Q: The target is an NfeD-like C-terminal domain-containing protein from Cyanophyceae: MSYSNCQGKAVVEREIRPEQKGRVRFRGSWWPARCDEEIIICSGEIVEVVGRCNITLVVQPLGKQQAQEP

The starting design is an 81-residue minibinder: SENPEEEELFEVAGKILAKLQRKDESPEEIAKDVVNIVLEANKKAGGKKGSIPKKMRDILEDAEEEYPEPIKIAFKILEKQ

A model of the two together, with the target as the first chain:
Amino acid sequence: MSYSNCQGKAVVEREIRPEQKGRVRFRGSWWPARCDEEIIICSGEIVEVVGRCNITLVVQPLGKQQAQEP
Amino acid sequence: SENPEEEELFEVAGKILAKLQRKDESPEEIAKDVVNIVLEANKKAGGKKGSIPKKMRDILEDAEEEYPEPIKIAFKILEKQ
Repeated sequence: MSYSNCQGKAVVEREIRPEQKGRVRFRGSWWPARCDEEIIICSGEIVEVVGRCNITLVVQPLGKQQAQEP
Repeated sequence: SENPEEEELFEVAGKILAKLQRKDESPEEIAKDVVNIVLEANKKAGGKKGSIPKKMRDILEDAEEEYPEPIKIAFKILEKQ
């Protein structure tokens, strides 16, 4: 089953901190964004969009996996 | 495990954000456009007139954090519906 959810990359504009929303550029608009990991994602970094909570995107760092793929 | 309704809500949220980010409109003009988006989405989903579904209200409340003026006006307009 292929997902039809909002997958894709976004660019961080306002830094994302634990329990503090940032903002990302995604699909031509600025979205509030949070990351549920205990990390800081700085402005200019690329993230993966993995979900949405209300108007806020849920993102995670690009490349959580090692570079190896089968 | 995926919810097609969530994709529809994603599109609604994006439309609302697009209106909120217009720079040449007053908060009242933006609020009217946001209200229209919510009412159309509620009608399309078969929702009751005169009430806002919880998921739509949650979207607006979340958006109010960044855009307090137009969202407050939008809620006032919706209360008159």

How does it sit on the target?

A: It uses helices 1 and 3. From helix 1, Phe10, Ala13 and Leu17 gather around the target's Trp31, flanked by Glu6 and Gln21. From helix 3, Ile59, Asp62 and Ala63 meet the target loop carrying Asn54 and Ile55. All structures and outcomes here are computed by a structural model, so they are plausible but unconfirmed by measurement.

Q: With that design as the baseline, the first trial is Asp62→Tyr/Glu66→Leu. What do those acids touch?

A: Asp62 forms a salt bridge with target Lys21, rests against Asn54 and Ile55, and hydrogen-bonds to Thr56 and the backbone of Ile55 and Thr56. Glu66 pairs with target Arg14. The variant is a far poorer predicted binder, with no reliable placement. Losing these polar links may be why, though the two mutations' effects are mixed.

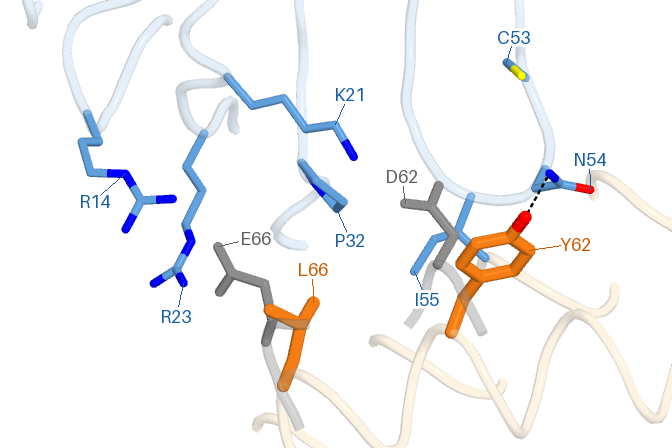
Asp62→Tyr/Glu66→Leu near target Arg14, Lys21 and Ile55, with old side chains gray, new ones orange and target residues blue. Each close-up shows one of several predicted models, with close polar atoms joined by dashes; the text counts only contacts that most of the models share.

Q: What about Tyr67→Thr?

A: Tyr67, in a binder loop, only grazes target Arg23. The mutant is expected to be a much weaker binder, and its position is uncertain. So faint a contact does not explain the loss.

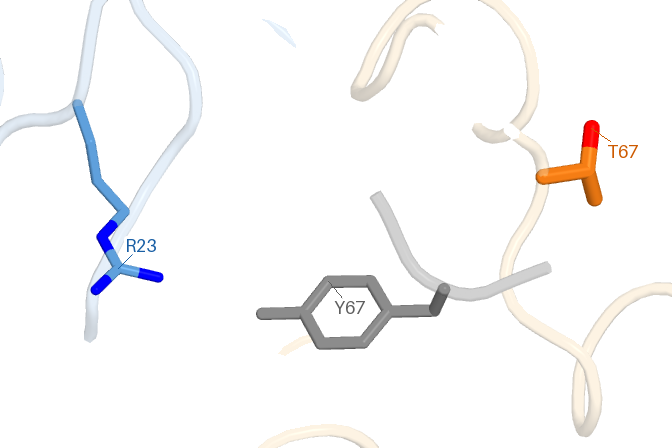
Tyr67→Thr laid onto the baseline pose, beside target Arg23.

Q: How does Glu2→Asn fare?

A: Glu2 lies in a loop with no lasting target contact. Predicted binding is about the same, so the baseline stays. Binder Asn2 and Glu7 now hydrogen-bond to target Tyr3, and Phe10 reaches target Asn5, but these contacts near the chain ends apparently add little.

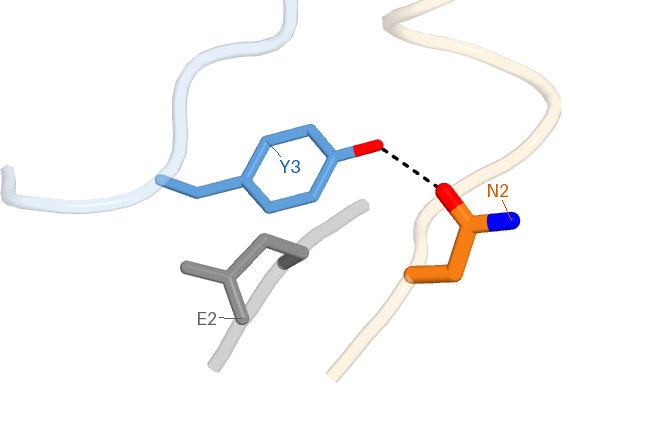
Glu2→Asn by target Tyr3, with the old binder laid onto the new pose.

Q: And Asp62→Tyr alone?

A: This replaces the acid linking target Lys21, Ile55 and Thr56. The result is a far poorer predicted binder that finds no convincing pose, even with Glu66 intact. A bulky neutral ring probably cannot stand in for a carboxylate that pairs with lysine while accepting backbone hydrogen bonds.

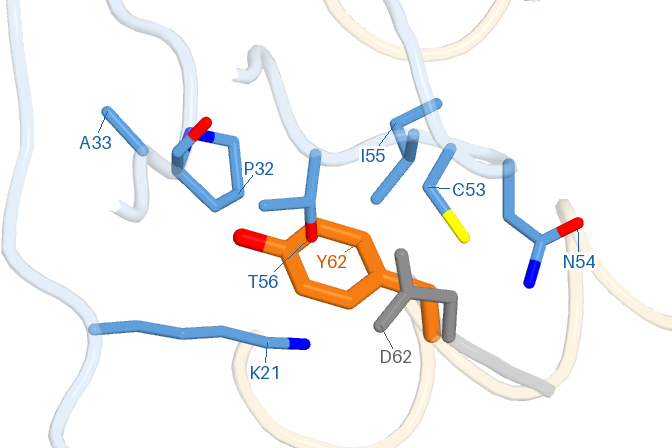
Asp62→Tyr laid onto the baseline pose, near target Lys21, Ile55 and Thr56.

Q: What does Asp58→Thr do?

A: Asp58, on helix 3, just brushes target Asn54. With threonine, the design is expected to be a weaker binder. Thr58 gains a hydrogen bond to Asn54, so contacts do not account for this; threonine's branched side chain may suit the helix poorly.

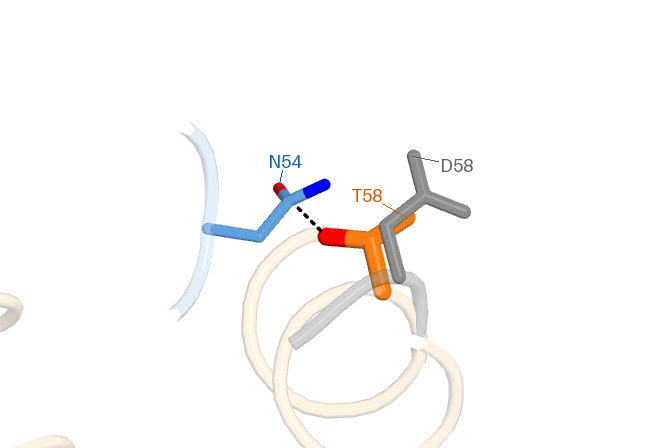
Asp58→Thr beside target Asn54.

Q: What happens with Leu9→Val/Asp58→Glu?

A: Leu9 lightly touches target Arg52, as Asp58 does target Asn54. The pair gives a poorer predicted binder. Both contacts stay marginal and offer no explanation. Valine favors helices less than leucine does, but neither mutation is isolated.

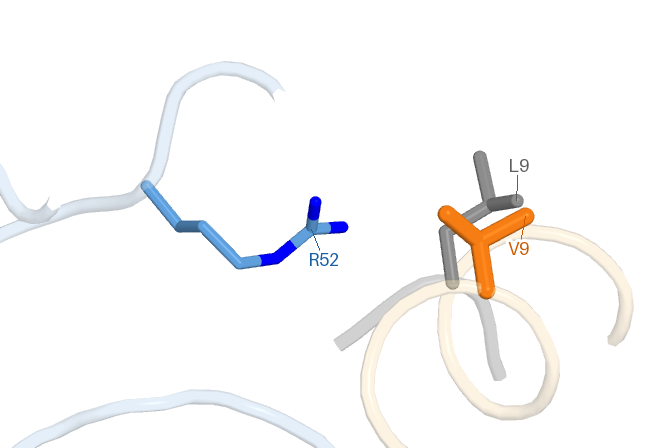
Leu9→Val beside target Arg52.

Q: How about Leu17→Glu?

A: Leu17 lies against the target's Trp31, Pro32 and Ile55. A much weaker binder is expected, and no dependable pose emerges. The likely cost is burying a charge against a nonpolar patch that cannot replace the water around it.

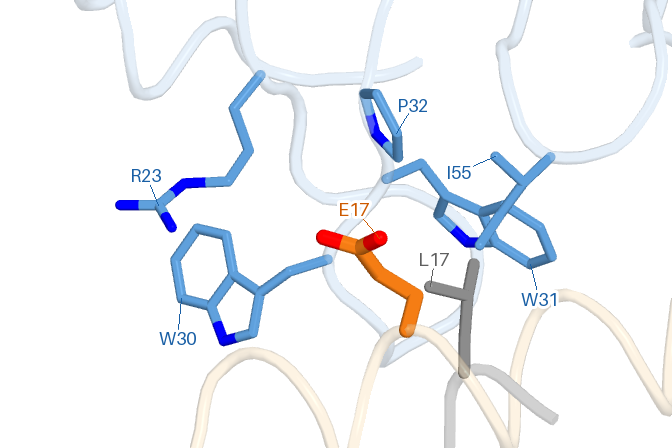
Leu17→Glu near target Trp31, Pro32 and Ile55.

Q: What comes of Phe10→Asp/Asp62→Gln?

A: Phe10 nestles among target Cys6, Phe26, Trp31, Arg52 and Leu57, while Asp62 holds target Lys21, Ile55 and Thr56. This is a far poorer predicted binder, without a settled placement. Helix 1 loses a large hydrophobic ring and helix 3 a paired charge, and either could be responsible.

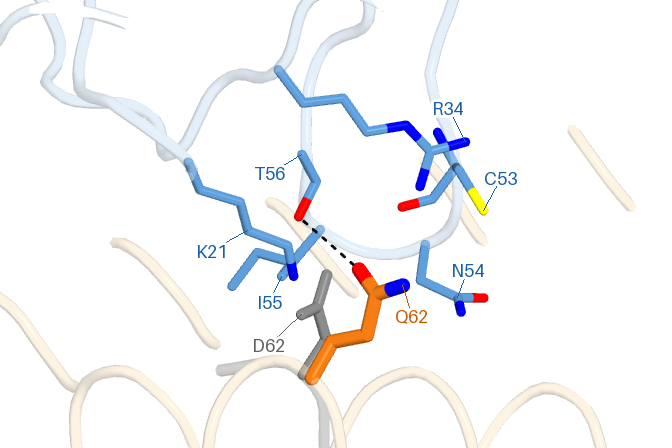
Asp62→Gln near target Lys21, Ile55 and Thr56.

Q: And Asp58→Asn/Asp62→Glu?

A: Asp58 skims target Asn54, and Asp62 makes the salt bridge and hydrogen bonds already described. The variant is a better predicted binder and becomes the baseline, carrying both mutations forward. Glu62 keeps all of the aspartate's partners, and Asn58 remains peripheral. Phe10 gains target Gln7, while Leu17 leaves target Pro32, and Glu65 and Glu66 lose their bridges to target Lys21 and Arg14. The longer acid may reach its partners more comfortably, though the credit cannot be divided.

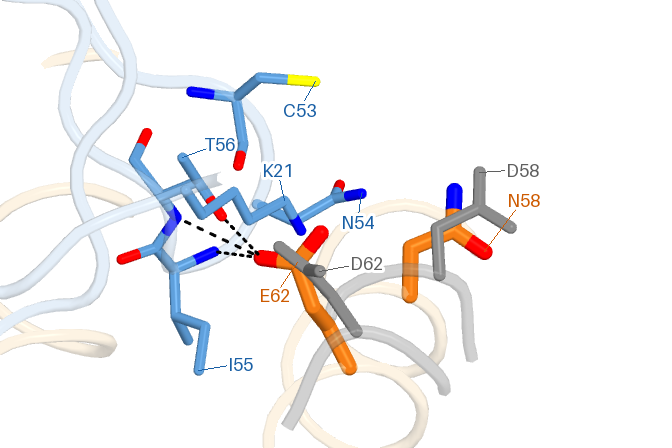
Asp58→Asn/Asp62→Glu near target Lys21, Asn54, Ile55 and Thr56.

Q: From there, what does Asn58→Thr/Ile59→Tyr do?

A: Asn58 hardly meets target Asn54, whereas Ile59 rests on both Asn54 and Ile55. The design is expected to be a weaker binder. Thr58 now presses on target Asn54, and Tyr59 adds a hydrogen bond to target Arg52. Among other shifts, however, Glu62 loses target Lys21 and Leu17 loses target Ile55, which may outweigh the gains.

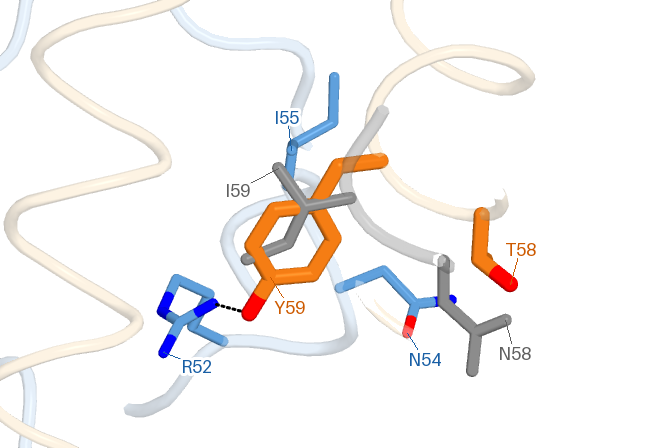
Asn58→Thr/Ile59→Tyr near target Arg52, Asn54 and Ile55.

Q: How does Ala13→Val/Glu62→Pro compare?

A: Ala13 sits against target Trp31, and Glu62 ties together target Lys21, Ile55 and Thr56. The trial yields a far poorer predicted binder. Val13 adds contact with target Ile55, but Pro62 only grazes that loop, and Phe10 and Ile59 slip off target Trp31 and Ile55 respectively. Proline is the likelier cause, since it removes the acid and tends to disrupt helices, but valine may contribute.

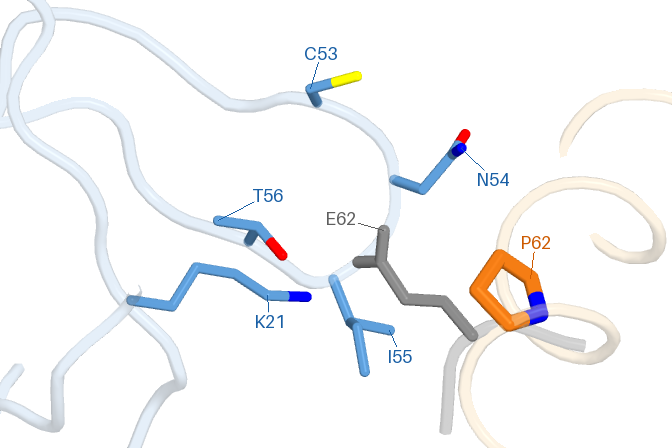
Glu62→Pro near target Lys21, Asn54, Ile55 and Thr56.

Q: What about Gln21→Arg/Ala63→Lys?

A: Binder Gln21 lies on target Trp30 and hydrogen-bonds to its backbone; Ala63 now just skims target Ile55. This variant is expected to be a much weaker binder and cannot be placed reliably. Long, positive side chains may fit badly on a face already bearing lysine and arginines, though their separate effects are unknown.

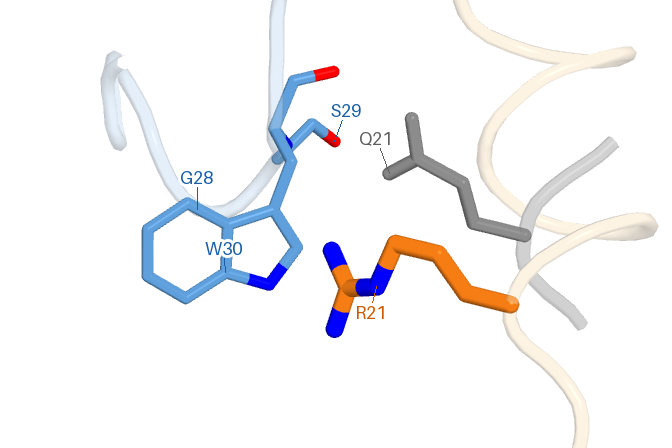
Gln21→Arg near target Gly28, Ser29 and Trp30.

Q: And Ala13→Trp?

A: The alanine's methyl group touches target Trp31. Tryptophan makes a far poorer predicted binder, with no trustworthy pose. There is probably too little room for a large ring where helix 1 runs so close to the target.

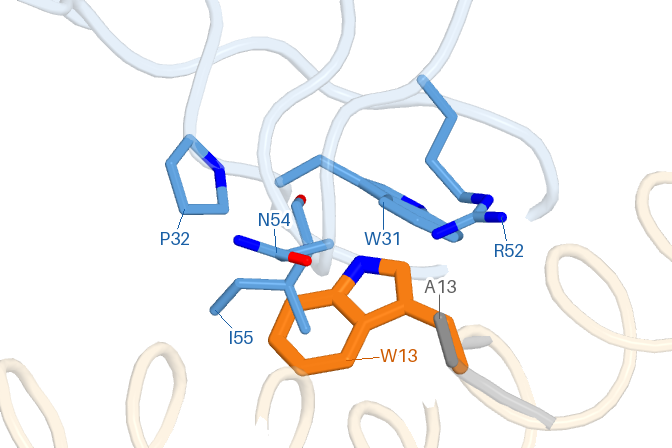
Ala13→Trp laid onto the baseline pose, near target Trp31 and Ile55.

Q: What follows from Glu6→Asp/Glu62→Arg?

A: Glu6 forms a salt bridge with target Arg52, and Glu62 with target Lys21. A much weaker binder is expected, and its placement is unresolved. Arginine would plausibly repel Lys21 and forfeit the hydrogen bonds the acid accepts. Shortening Glu6 may also matter.

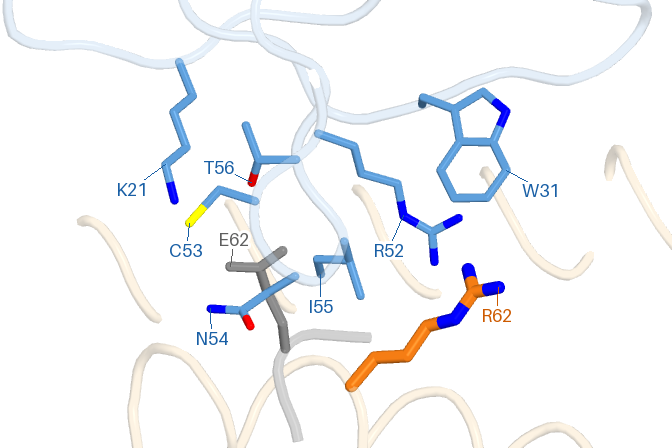
Glu62→Arg near target Lys21, Ile55 and Thr56.

Q: How does Phe10→His/Glu66→Arg turn out?

A: In this baseline, Phe10 contacts target Gln7, Phe26, Trp31, Arg52 and Leu57, and Glu66 pairs with target Arg23. The mutant is a far poorer predicted binder, lacking a clear pose. Histidine may be too polar for that site, or the new arginine may repel Arg23, or both.

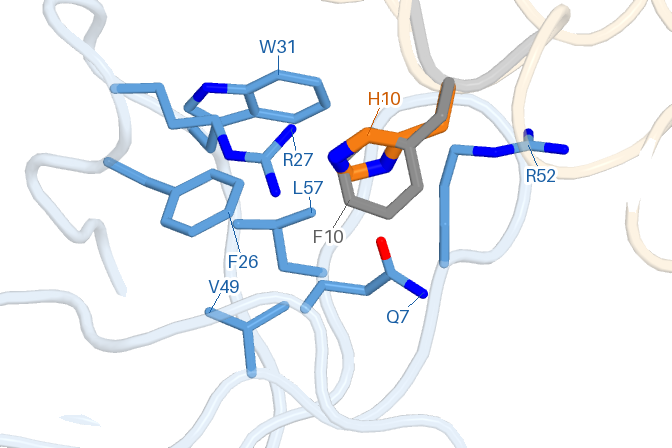
Phe10→His laid onto the baseline pose, among target Phe26, Trp31, Arg52 and Leu57.

Q: What does Tyr67→Phe do?

A: Tyr67 has no stable target contact in this baseline. Removing its hydroxyl gives a far better predicted binder, which becomes the baseline. Phe67 and Glu66 both settle against target Trp30, and Gln21 adds target Ser29, while Ile59 leaves target Ile55. A less polar ring seems to bury more readily against the tryptophan. Threonine's earlier result also suggests that the ring itself matters.

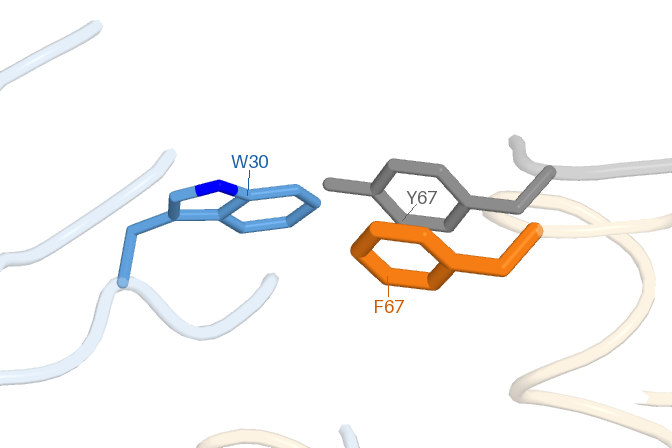
Tyr67→Phe beside target Trp30.

Q: What about Glu66→Tyr?

A: Glu66 now leans on target Trp30. With tyrosine, the design is expected to be a stronger binder, and the mutation joins the baseline. Tyr66 spans target Trp30, Pro32 and Ile55, although Ala63 eases away from Ile55. An aromatic ring probably covers this nonpolar surface better than an acid can.

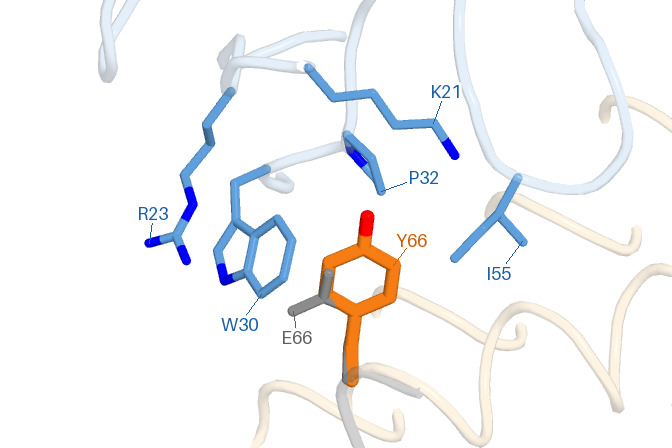
Glu66→Tyr near target Trp30, Pro32 and Ile55.

Q: And Ala63→Glu?

A: Ala63 has only a glancing contact with target Ile55. The variant is a far poorer predicted binder. Glu63 bridges to target Lys21, hydrogen-bonds to Thr56 and touches Pro32 and Ile55, but the pose shifts. Despite new salt bridges elsewhere, Glu6, Phe10 and Leu17 lose target Arg52, Phe26 and Ile55 respectively. Accommodating the larger side chain seems to unseat helix 1.

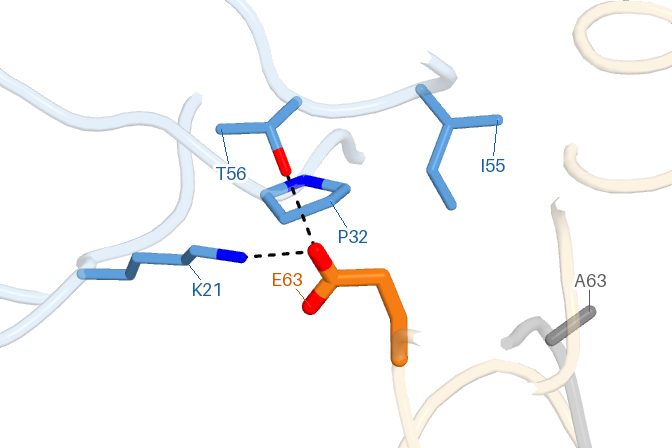
Ala63→Glu near target Lys21, Pro32, Ile55 and Thr56, with the old binder laid onto the new pose.

Q: Which design comes out best overall?

A: The one carrying Asp58→Asn/Asp62→Glu/Glu66→Tyr/Tyr67→Phe, a far better predicted binder than the start, with a confidently modelled interface: SENPEEEELFEVAGKILAKLQRKDESPEEIAKDVVNIVLEANKKAGGKKGSIPKKMRNILEEAEEYFPEPIKIAFKILEKQ

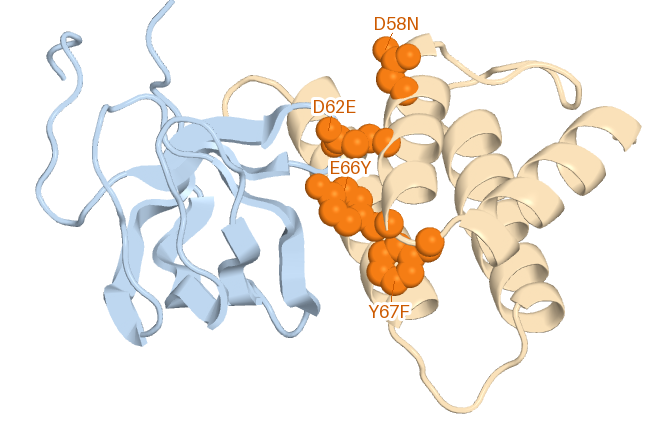
The final complex, with the target pale blue, the binder pale orange and side chains that differ from the start as orange spheres.

Q: What does this target want from a binder?

A: The predictions favor nonpolar cover for the target's Trp30, Trp31, Pro32 and Ile55. On helix 1, that means an aromatic Phe10, a small Ala13 and a hydrophobic Leu17. On helix 3 and the following loop, it means rings at Tyr66 and Phe67, both against target Trp30.

They also favor an acid at binder position 62, glutamate in the best design, to engage target Lys21 and the backbone of Ile55 and Thr56. Glu6, Gln21 and Ile59 meet target Arg52, Trp30 and Asn54, though none is tested alone.

They disfavor losing that acid, putting a charge at binder position 17, crowding positions 13 or 63, and removing the ring at 67. Extra hydrogen bonds or salt bridges appear to be a poor trade when they displace the central contacts.